Biochemist: A phenylalanine at the end of a strand, just before a proline-leucine loop, marks this site on BamE, an outer membrane protein assembly factor from Pseudomonadota.

The target reads: MAALKPGIGGDEIRSRFGPPASEWHNEDGTVTWEYPQGPEGLQCHMLTLNAVRVLTRVEQVLAEPYFARIEKGWTHDRVRRLLGRPRTAVFFPLKREEVWDWRIESSHPGTQVLFNVHFDEAGAVTGTSRSEQSPGG

The starting minibinder, 69 residues long, reads: QYYSSRFAFLYPKVYDELSEQVARLRASGLSREERERRLREFFRELMASIPREYERRFRRLLERFLERV

Predicted starting complex, target first:
């Protein structure tokens, strides 16, 4: 996925990788396709195609430049559009809090890191955090 | 904000949910048997979105709260 070069056609992308998990129609007439590596994968690629369905941009969005864009008050949809589908969502009914997570790359071999986005009951971002997970636990 | 593990991230949140539910149940006027049943139902709902690998560890926490509900 990350090796895709701009200029490839949308039909070839779909033939090789199947349908995208999501499709967004941008205001400038481009289309963005979500290609997650899977629920347990470390990468999610956003592929932007121009009006004639030619690939112009490939972004791996599970990365620091994207995490840093998230601000308090963002909606579920805005976070979803930025990072793609979360791995899990956990709701804490008495605290009135929902937490989404994604697996992200770790600088340490054998560890896994989760990036967490916290939402209040109204669905607005209240903050972010990270969880580190090593083998065994 | 950083946590040492996903379990460490979830643990205080699960603890606080159970603790608050116990306090609500103790103030309810319900019998001990009813409070235990409702706490187990609440736990089941809470665990529905929690990774299954942690359920055994959280069940041990539930048993501690059942002694006090």
């Amino acid at each position: 996925m990350a090796a895709l070069k701009p200029g490839i056609g949308g039909d070839e992308i779909r033939s090789r990788f199947g349908p995208p998990a999501s499709e967004w129609h941008n205001e400038d007439g481009t289309v963005t396709w979500e290609y997650p590596q899977g629920p347990e994968g470390l990468q999610c690629h956003m592929l932007t195609l121009n009006a004639v369905r030619v690939l112009t941009r490939v972004e791996q969005v599970l990365a620091e430049p994207y995490f840093a864009r998230i601000e308090k008050g963002w909606t579920h949809d805005r976070v979803r559009r930025l990072l793609g589908r979360p791995r899990t969502a956990v709701f804490f009914p008495l605290k009135r809090e929902e937490v989404w997570d994604w697996r992200i790359e770790s600088s340490h071999p054998g560890t896994q890191v989760l990036f967490n986005v916290h939402f209040d009951e109204a669905g607005a971002v209240t903050g972010t955090s990270r969880s580190e997970q090593s083998p065994g636990g | 904000q950083y946590y040492s593990s996903r379990f460490a991230f979830l643990y205080p949140k699960v603890y606080d949910e159970l603790s608050e539910q116990v306090a609500r149940l103790r103030a309810s006027g319900l019998s001990r048997e009813e409070r235990e049943r409702r706490l187990r139902e609440f736990f089941r709902e809470l665990m529905a979105s929690i990774p299954r690998e942690y359920e055994r560890r959280f069940r041990r926490l539930l048993e501690r709260f059942l002694e006090r509900v």

How do they meet?

Structural biologist: Every complex here is modelled, and every outcome is a prediction rather than a measurement. The binder's N-terminal backbone pairs with target Arg130 and Glu132, while its first two helices cover the strands and the loop around target Phe92. Each variant is compared with the parent sequence, the best design so far.

Biochemist: Tighter or looser binding after E17D/Q21M?

Structural biologist: Far looser, by prediction. Binder Glu17, in the first helix, lies against target Phe92, Pro93 and Leu94 and hydrogen-bonds to the backbone of Leu94 and Lys95. Aspartate may be too short to reach. However, the variant has no reliable placement, and binder Gln21, which grazes target Leu94, changes too.

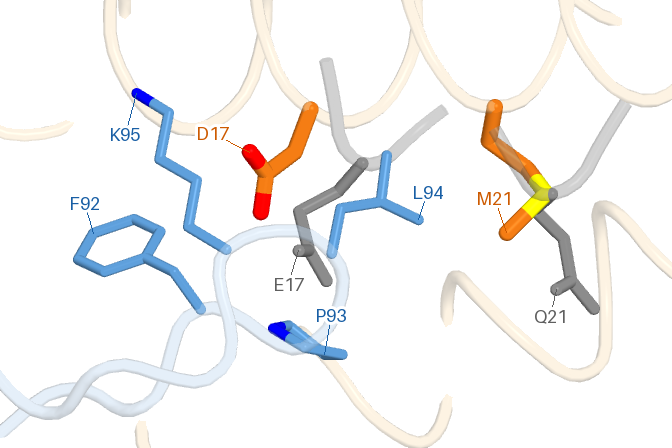
E17D/Q21M near target Phe92, Pro93, Leu94 and Lys95, with old side chains gray, new ones orange and target residues blue. These views use one predicted model apiece and draw its polar contacts as dashes; only those that persist from model to model count as bonds in the text.

Biochemist: How does R6Q/I50M fare against the parent sequence?

Structural biologist: It is predicted to fare much worse. Binder Arg6, in the first helix, forms a salt bridge with target Asp101, hydrogen-bonds to Thr88 and touches Leu114, though it sits near the like-charged Arg87. Glutamine cannot keep that bridge. Binder Ile50, in a loop, only brushes target Val90, but without a dependable model I cannot divide the blame.

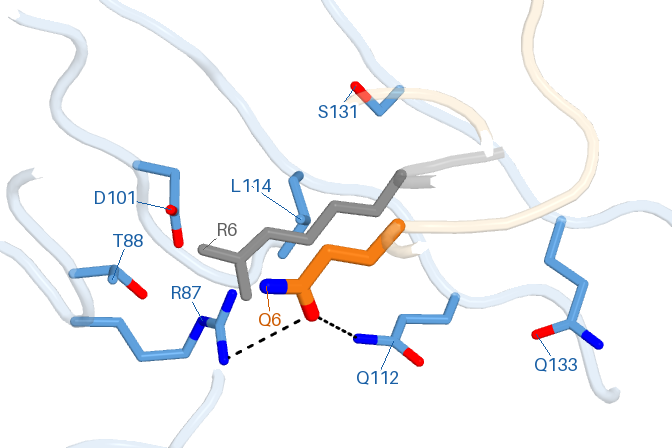
R6Q with target Arg87, Thr88, Asp101 and Leu114.

Biochemist: What does K13S/Y54Q do to affinity?

Structural biologist: It lowers predicted affinity sharply. Binder Lys13, in the first helix, rests on target Phe92 and pairs with Glu97, and serine offers neither its reach nor its charge. Binder Tyr54, in the third helix, skims target Gln133. The new contacts are uncertain, and either replacement could contribute.

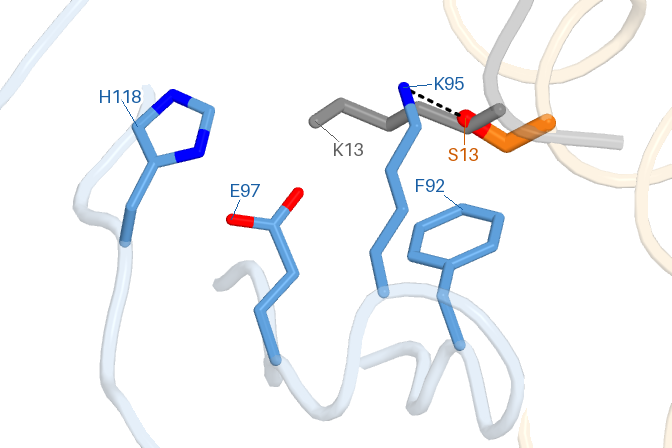
K13S with target Phe92, Lys95, Glu97 and His118.

Biochemist: Does Y2S/R6K give the target a stronger partner?

Structural biologist: No, a far weaker one is expected, with no settled arrangement. Binder Tyr2, in the N-terminal loop, leans on target Arg130, and serine removes that ring. Lysine keeps binder Arg6's charge but lacks its branched hydrogen-bonding head. Preserving the charge is apparently insufficient in this pair.

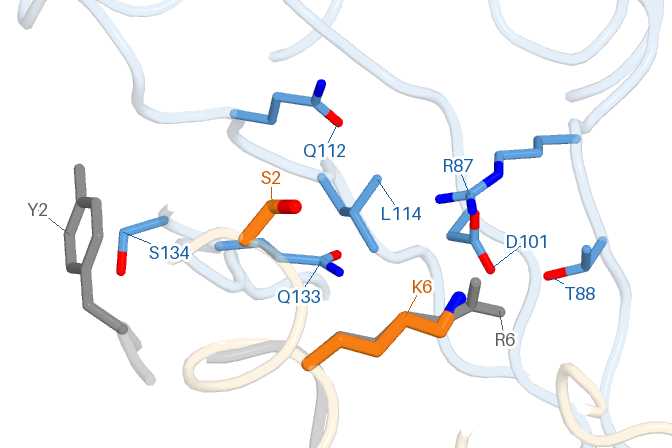
Y2S/R6K laid onto the earlier pose, with target Arg87, Thr88, Asp101 and Leu114.

Biochemist: Is binding tighter or looser with F9Q/E17M?

Structural biologist: Computed binding is much looser. Binder Phe9, in the first helix, covers target Val99, Asn116 and His118, and glutamine supplies less nonpolar surface. Methionine cannot reproduce binder Glu17's hydrogen bonds to the target loop. Both losses are plausible causes, though the variant cannot be placed with confidence.

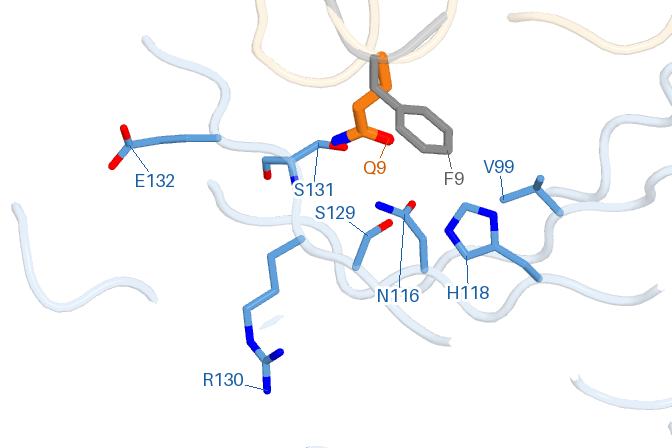
F9Q overlaid on the earlier pose, with target Val99, Asn116 and His118.

Biochemist: How does Y2R compare with the parent sequence?

Structural biologist: It fares far worse in the prediction, and here a single replacement is responsible. Binder Tyr2's ring lies against target Arg130. No trustworthy pose emerges for the variant, but I infer that it trades a favorable aromatic contact for repulsion between two arginines.

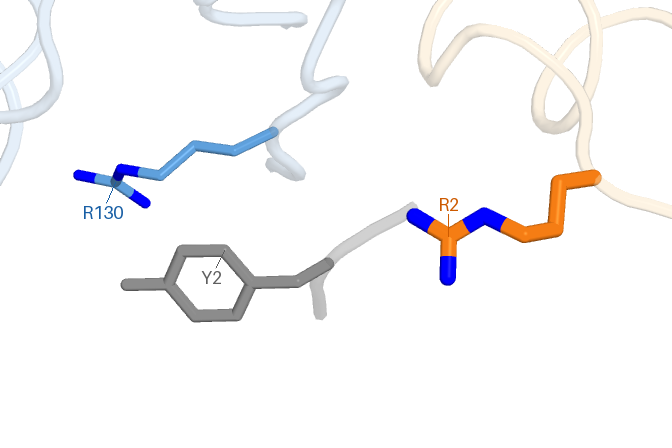
Y2R laid onto the earlier pose, beside target Arg130.

Biochemist: What happens to affinity with K13H?

Structural biologist: Predicted affinity falls. Histidine is shorter than lysine and mostly neutral, so it probably cannot maintain the salt bridge to target Glu97, even if its ring could meet Phe92. Its own contacts remain unresolved.

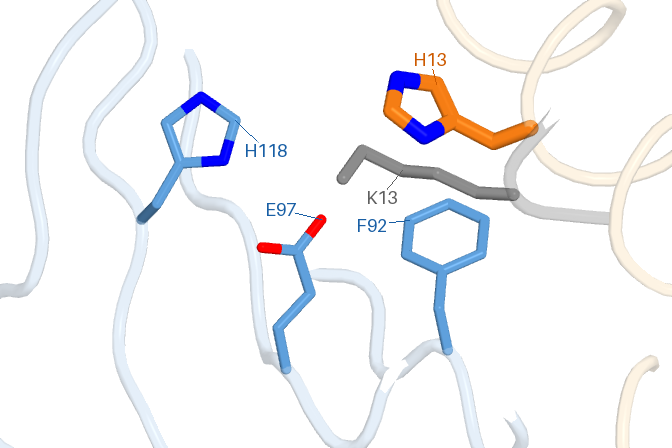
K13H with target Phe92, Glu97 and His118.

Biochemist: Is E17A/S49F a stronger partner for BamE?

Structural biologist: No, it is modelled as much weaker, without a clear binding position. Alanine removes binder Glu17's hydrogen bonds to the target loop. Binder Ser49, in the second helix, sits against target Val90, where phenylalanine might be too bulky. The two effects cannot be separated.

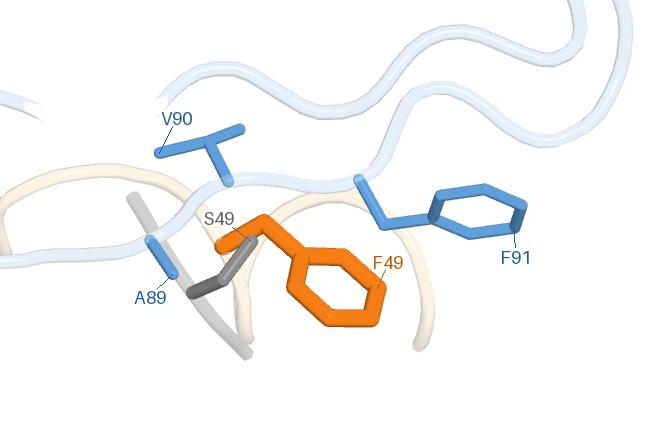
S49F overlaid on the earlier pose, with target Ala89, Val90 and Phe91.

Biochemist: Tighter or looser after E53R?

Structural biologist: Far tighter, by prediction, and this becomes the parent sequence. Binder Glu53, in the third helix, has no steady target contact, and arginine merely grazes target Gln133 and Gly137. Elsewhere, binder Arg6 gains packing on target Asp101 and exchanges its hydrogen bond to Thr88 for bonds to Asn116 and Ser131, while binder Leu46 eases off target Phe92. The benefit may be indirect, since the local contacts hardly explain it.

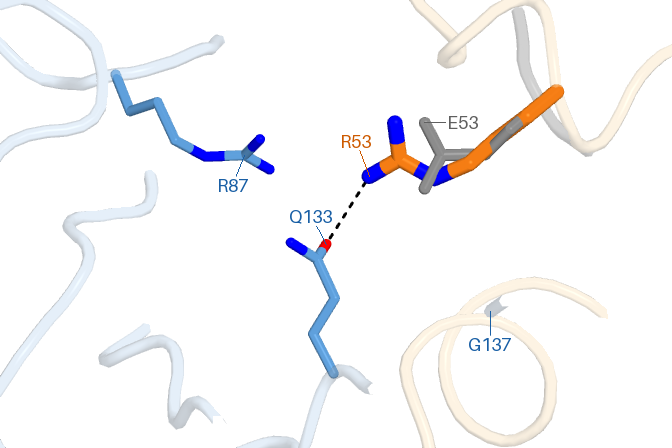
E53R with target Arg87, Gln133 and Gly137.

Biochemist: How does R6I/L46I fare against this new parent sequence?

Structural biologist: Much worse, as computed, with no convincing pose. Isoleucine cannot make binder Arg6's salt bridge or side-chain hydrogen bonds. Binder Leu46, in the second helix, lightly touches target Phe91, Phe92 and Pro93. Both replacements also branch close to the backbone, which helices tend to disfavor.

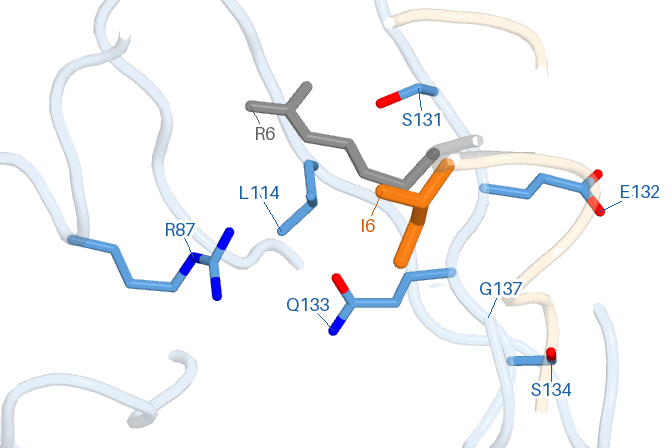
R6I laid onto the earlier pose, with target Arg87, Leu114, Ser131 and Glu132.

Biochemist: What does E17W/L46N do to affinity?

Structural biologist: Expected affinity drops steeply. Tryptophan puts a large ring where binder Glu17 hydrogen-bonds to the target loop, and asparagine replaces binder Leu46 with a polar group near target Phe91 and Phe92. Either could disturb this patch, although the new geometry is undetermined.

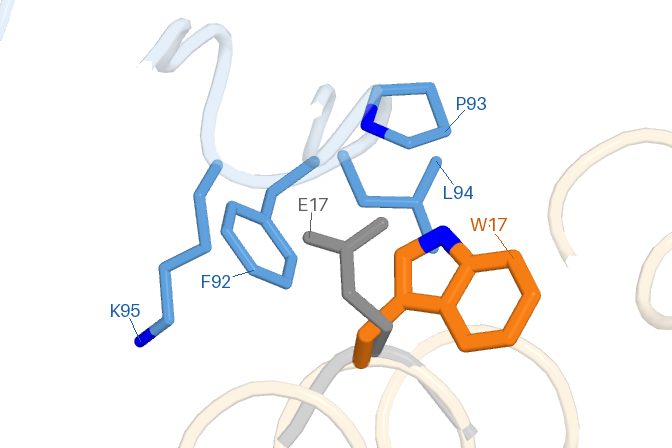
E17W overlaid on the earlier pose, with target Phe92, Pro93, Leu94 and Lys95.

Biochemist: Does K13R make a stronger partner?

Structural biologist: No, a far weaker one in the prediction. Like lysine, arginine touches target Phe92 and bridges to Glu97. Packing is lost elsewhere: binder Arg6 on target Asp101, binder Asp16 on target Lys95, and binder Ser49 on target Phe91. The larger head may unsettle the fit, but its own contacts do not explain the drop.

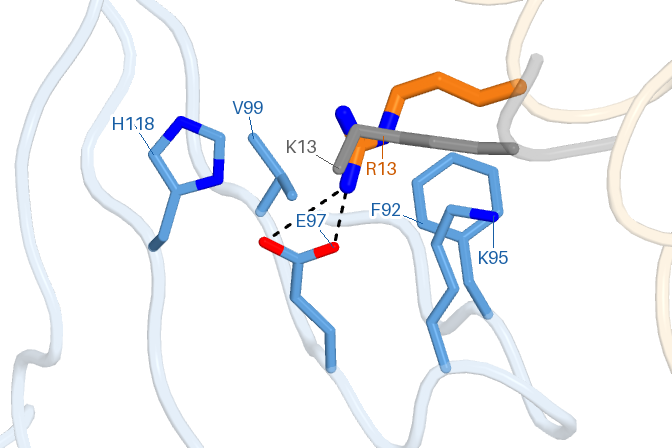
K13R with target Phe92, Lys95, Glu97 and Val99.

Biochemist: Does Y3R/S49G bind more tightly or more loosely?

Structural biologist: Modelled binding is far looser, and the placement is unreliable. Binder Tyr3 rests on target Ser131 while its backbone pairs with Arg130 and Glu132, and arginine might disturb that pairing. Binder Ser49 now touches target Val90 and Phe91 and hydrogen-bonds to the latter's backbone. Glycine removes that side chain and may also loosen the helix.

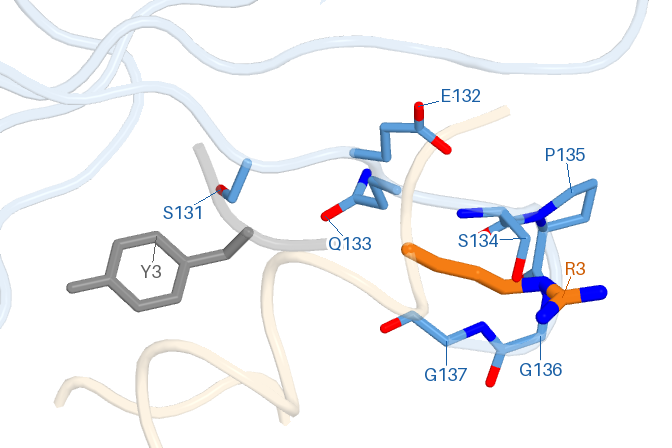
Y3R laid onto the earlier pose, with target Ser131, Glu132 and Gln133.

Biochemist: How does V14Y/R53K fare?

Structural biologist: Far worse, the prediction says. Binder Val14, in the first helix, just reaches target Phe92, and binder Arg53 skims target Gln133 and Gly137. Tyrosine could crowd its surroundings, or lysine could substitute poorly for arginine. Such faint contacts and an uncertain pose leave the cause open.

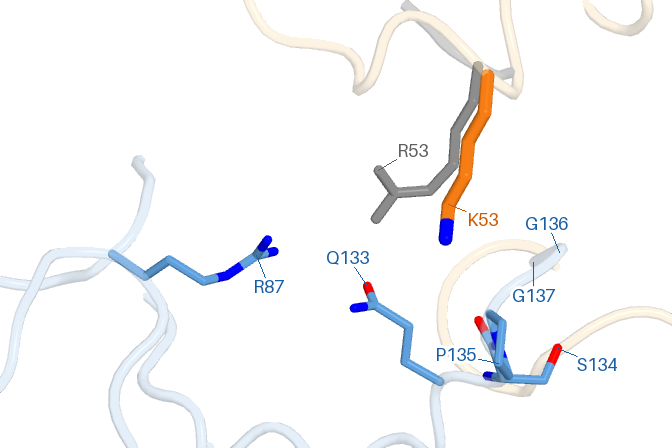
R53K overlaid on the earlier pose, with target Arg87, Gln133 and Gly137.

Biochemist: What is the effect of S5P/R53Q on affinity?

Structural biologist: Nothing meaningful; predicted affinity holds steady, and the parent sequence stays. Binder Ser5, in the N-terminal loop, only brushes target Ser131 and Glu132, whereas proline nestles against both, plus Gln112 and Gln133. Binder Gln53 has no steady contact. As the pose shifts, binder Arg6 meets target Thr88 and binder Leu10 meets target Val90, but binder Gln1 and Tyr2 lose contacts with target Arg130, and Tyr2 its hydrogen bond to target Glu132. Gains and losses may cancel.

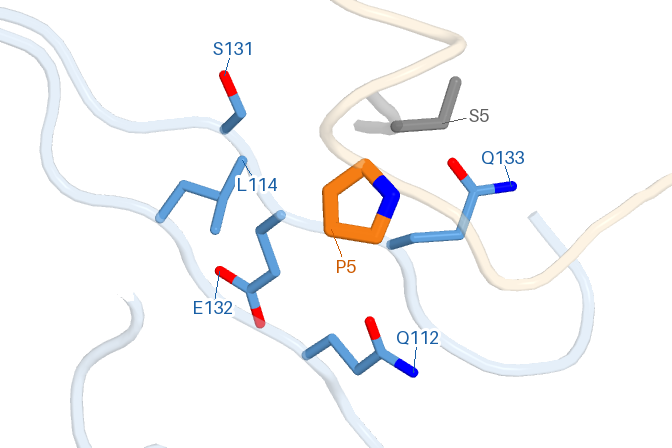
S5P with target Gln112, Ser131, Glu132 and Gln133.

Biochemist: Does R6Y/K13R give the target a stronger partner?

Structural biologist: Yes, a stronger one is predicted, and both replacements carry forward. Binder Tyr6 keeps the contact with target Leu114 and the backbone bond to Glu132. It gives up the bridge to target Asp101 and the hydrogen bonds to Asn116 and Ser131, but no longer places a positive charge beside Arg87. Binder Arg13 still engages target Phe92 and Glu97. Binder Phe9 loses packing on target Asn116 and His118, as does binder Asp16 on target Lys95.

Since K13R alone does far worse, tyrosine evidently helps when Arg13 is present, perhaps by relieving repulsion while retaining bulk against target Leu114. R6Y alone is untested.

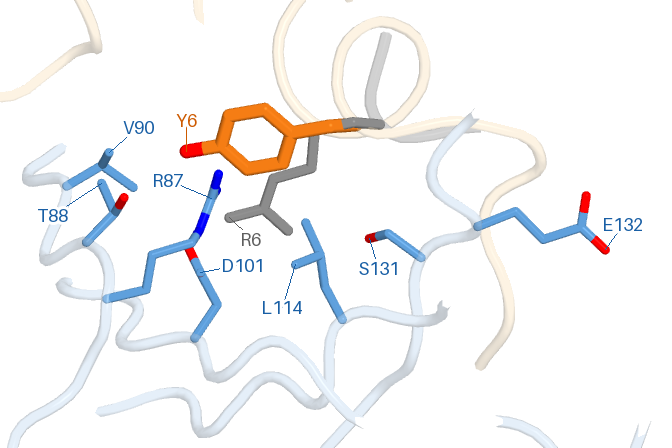
R6Y with target Arg87, Asp101, Leu114 and Glu132.

Biochemist: Tighter or looser after S4A/P12K?

Structural biologist: Tighter, as computed, so both are kept. Binder residue 4, in the N-terminal loop, grazes target Glu132 either way, and residue 12 has no steady target contact before or after. Binder Phe9 regains target His118 and binder Ile50 meets target Phe92, although binder Arg13 nears the like-charged target Lys95. Removing proline may steady the first helix, but neither replacement is isolated.

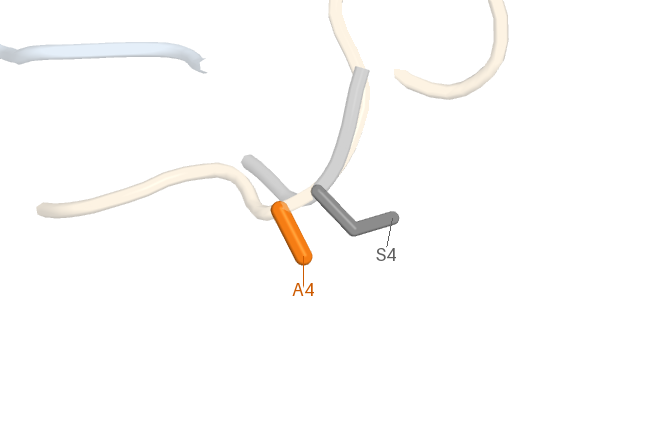
S4A, with no target residue close enough to be drawn.

Biochemist: Which design is best overall?

Structural biologist: The one carrying S4A/R6Y/P12K/K13R/E53R. It is predicted to bind far better than the starting design, and its interface is modelled with confidence.

Its sequence is: QYYASYFAFLYKRVYDELSEQVARLRASGLSREERERRLREFFRELMASIPRRYERRFRRLLERFLERV

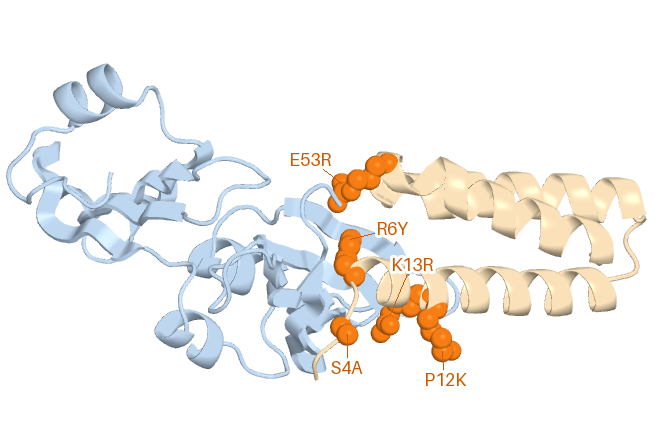
The whole final complex, with the target pale blue, the binder pale orange and side chains that differ from the start as orange spheres.

Biochemist: So what does this target want from a binder?

Structural biologist: The predictions favor an N-terminal segment paired with the backbone of target Arg130 and Glu132, with binder Tyr2 against Arg130 and binder Tyr3 over target Ser129 and Ser131. In the first helix, they favor rings at binder positions 6 and 9, covering target Leu114, Val99 and His118. Binder position 13 suits a long, positive side chain reaching target Phe92 and Glu97, with arginine favored only alongside binder Tyr6.

Around the target's Phe92 loop, the favored design keeps binder Glu17 for hydrogen bonds to the backbone, binder Phe42 against target Pro93 and Leu94, and small, polar binder Ser49 beside target Val90 and Phe91. At the rim, arginine is strongly preferred to glutamate at binder position 53, though glutamine paired with S5P does about as well as arginine.

The clearest things to avoid in the binder are arginine at position 2, histidine at 13, and Arg13 combined with Arg6. Replacing Tyr3, Phe9, Glu17 or Ser49 also looks risky, although those predictions all come from paired replacements.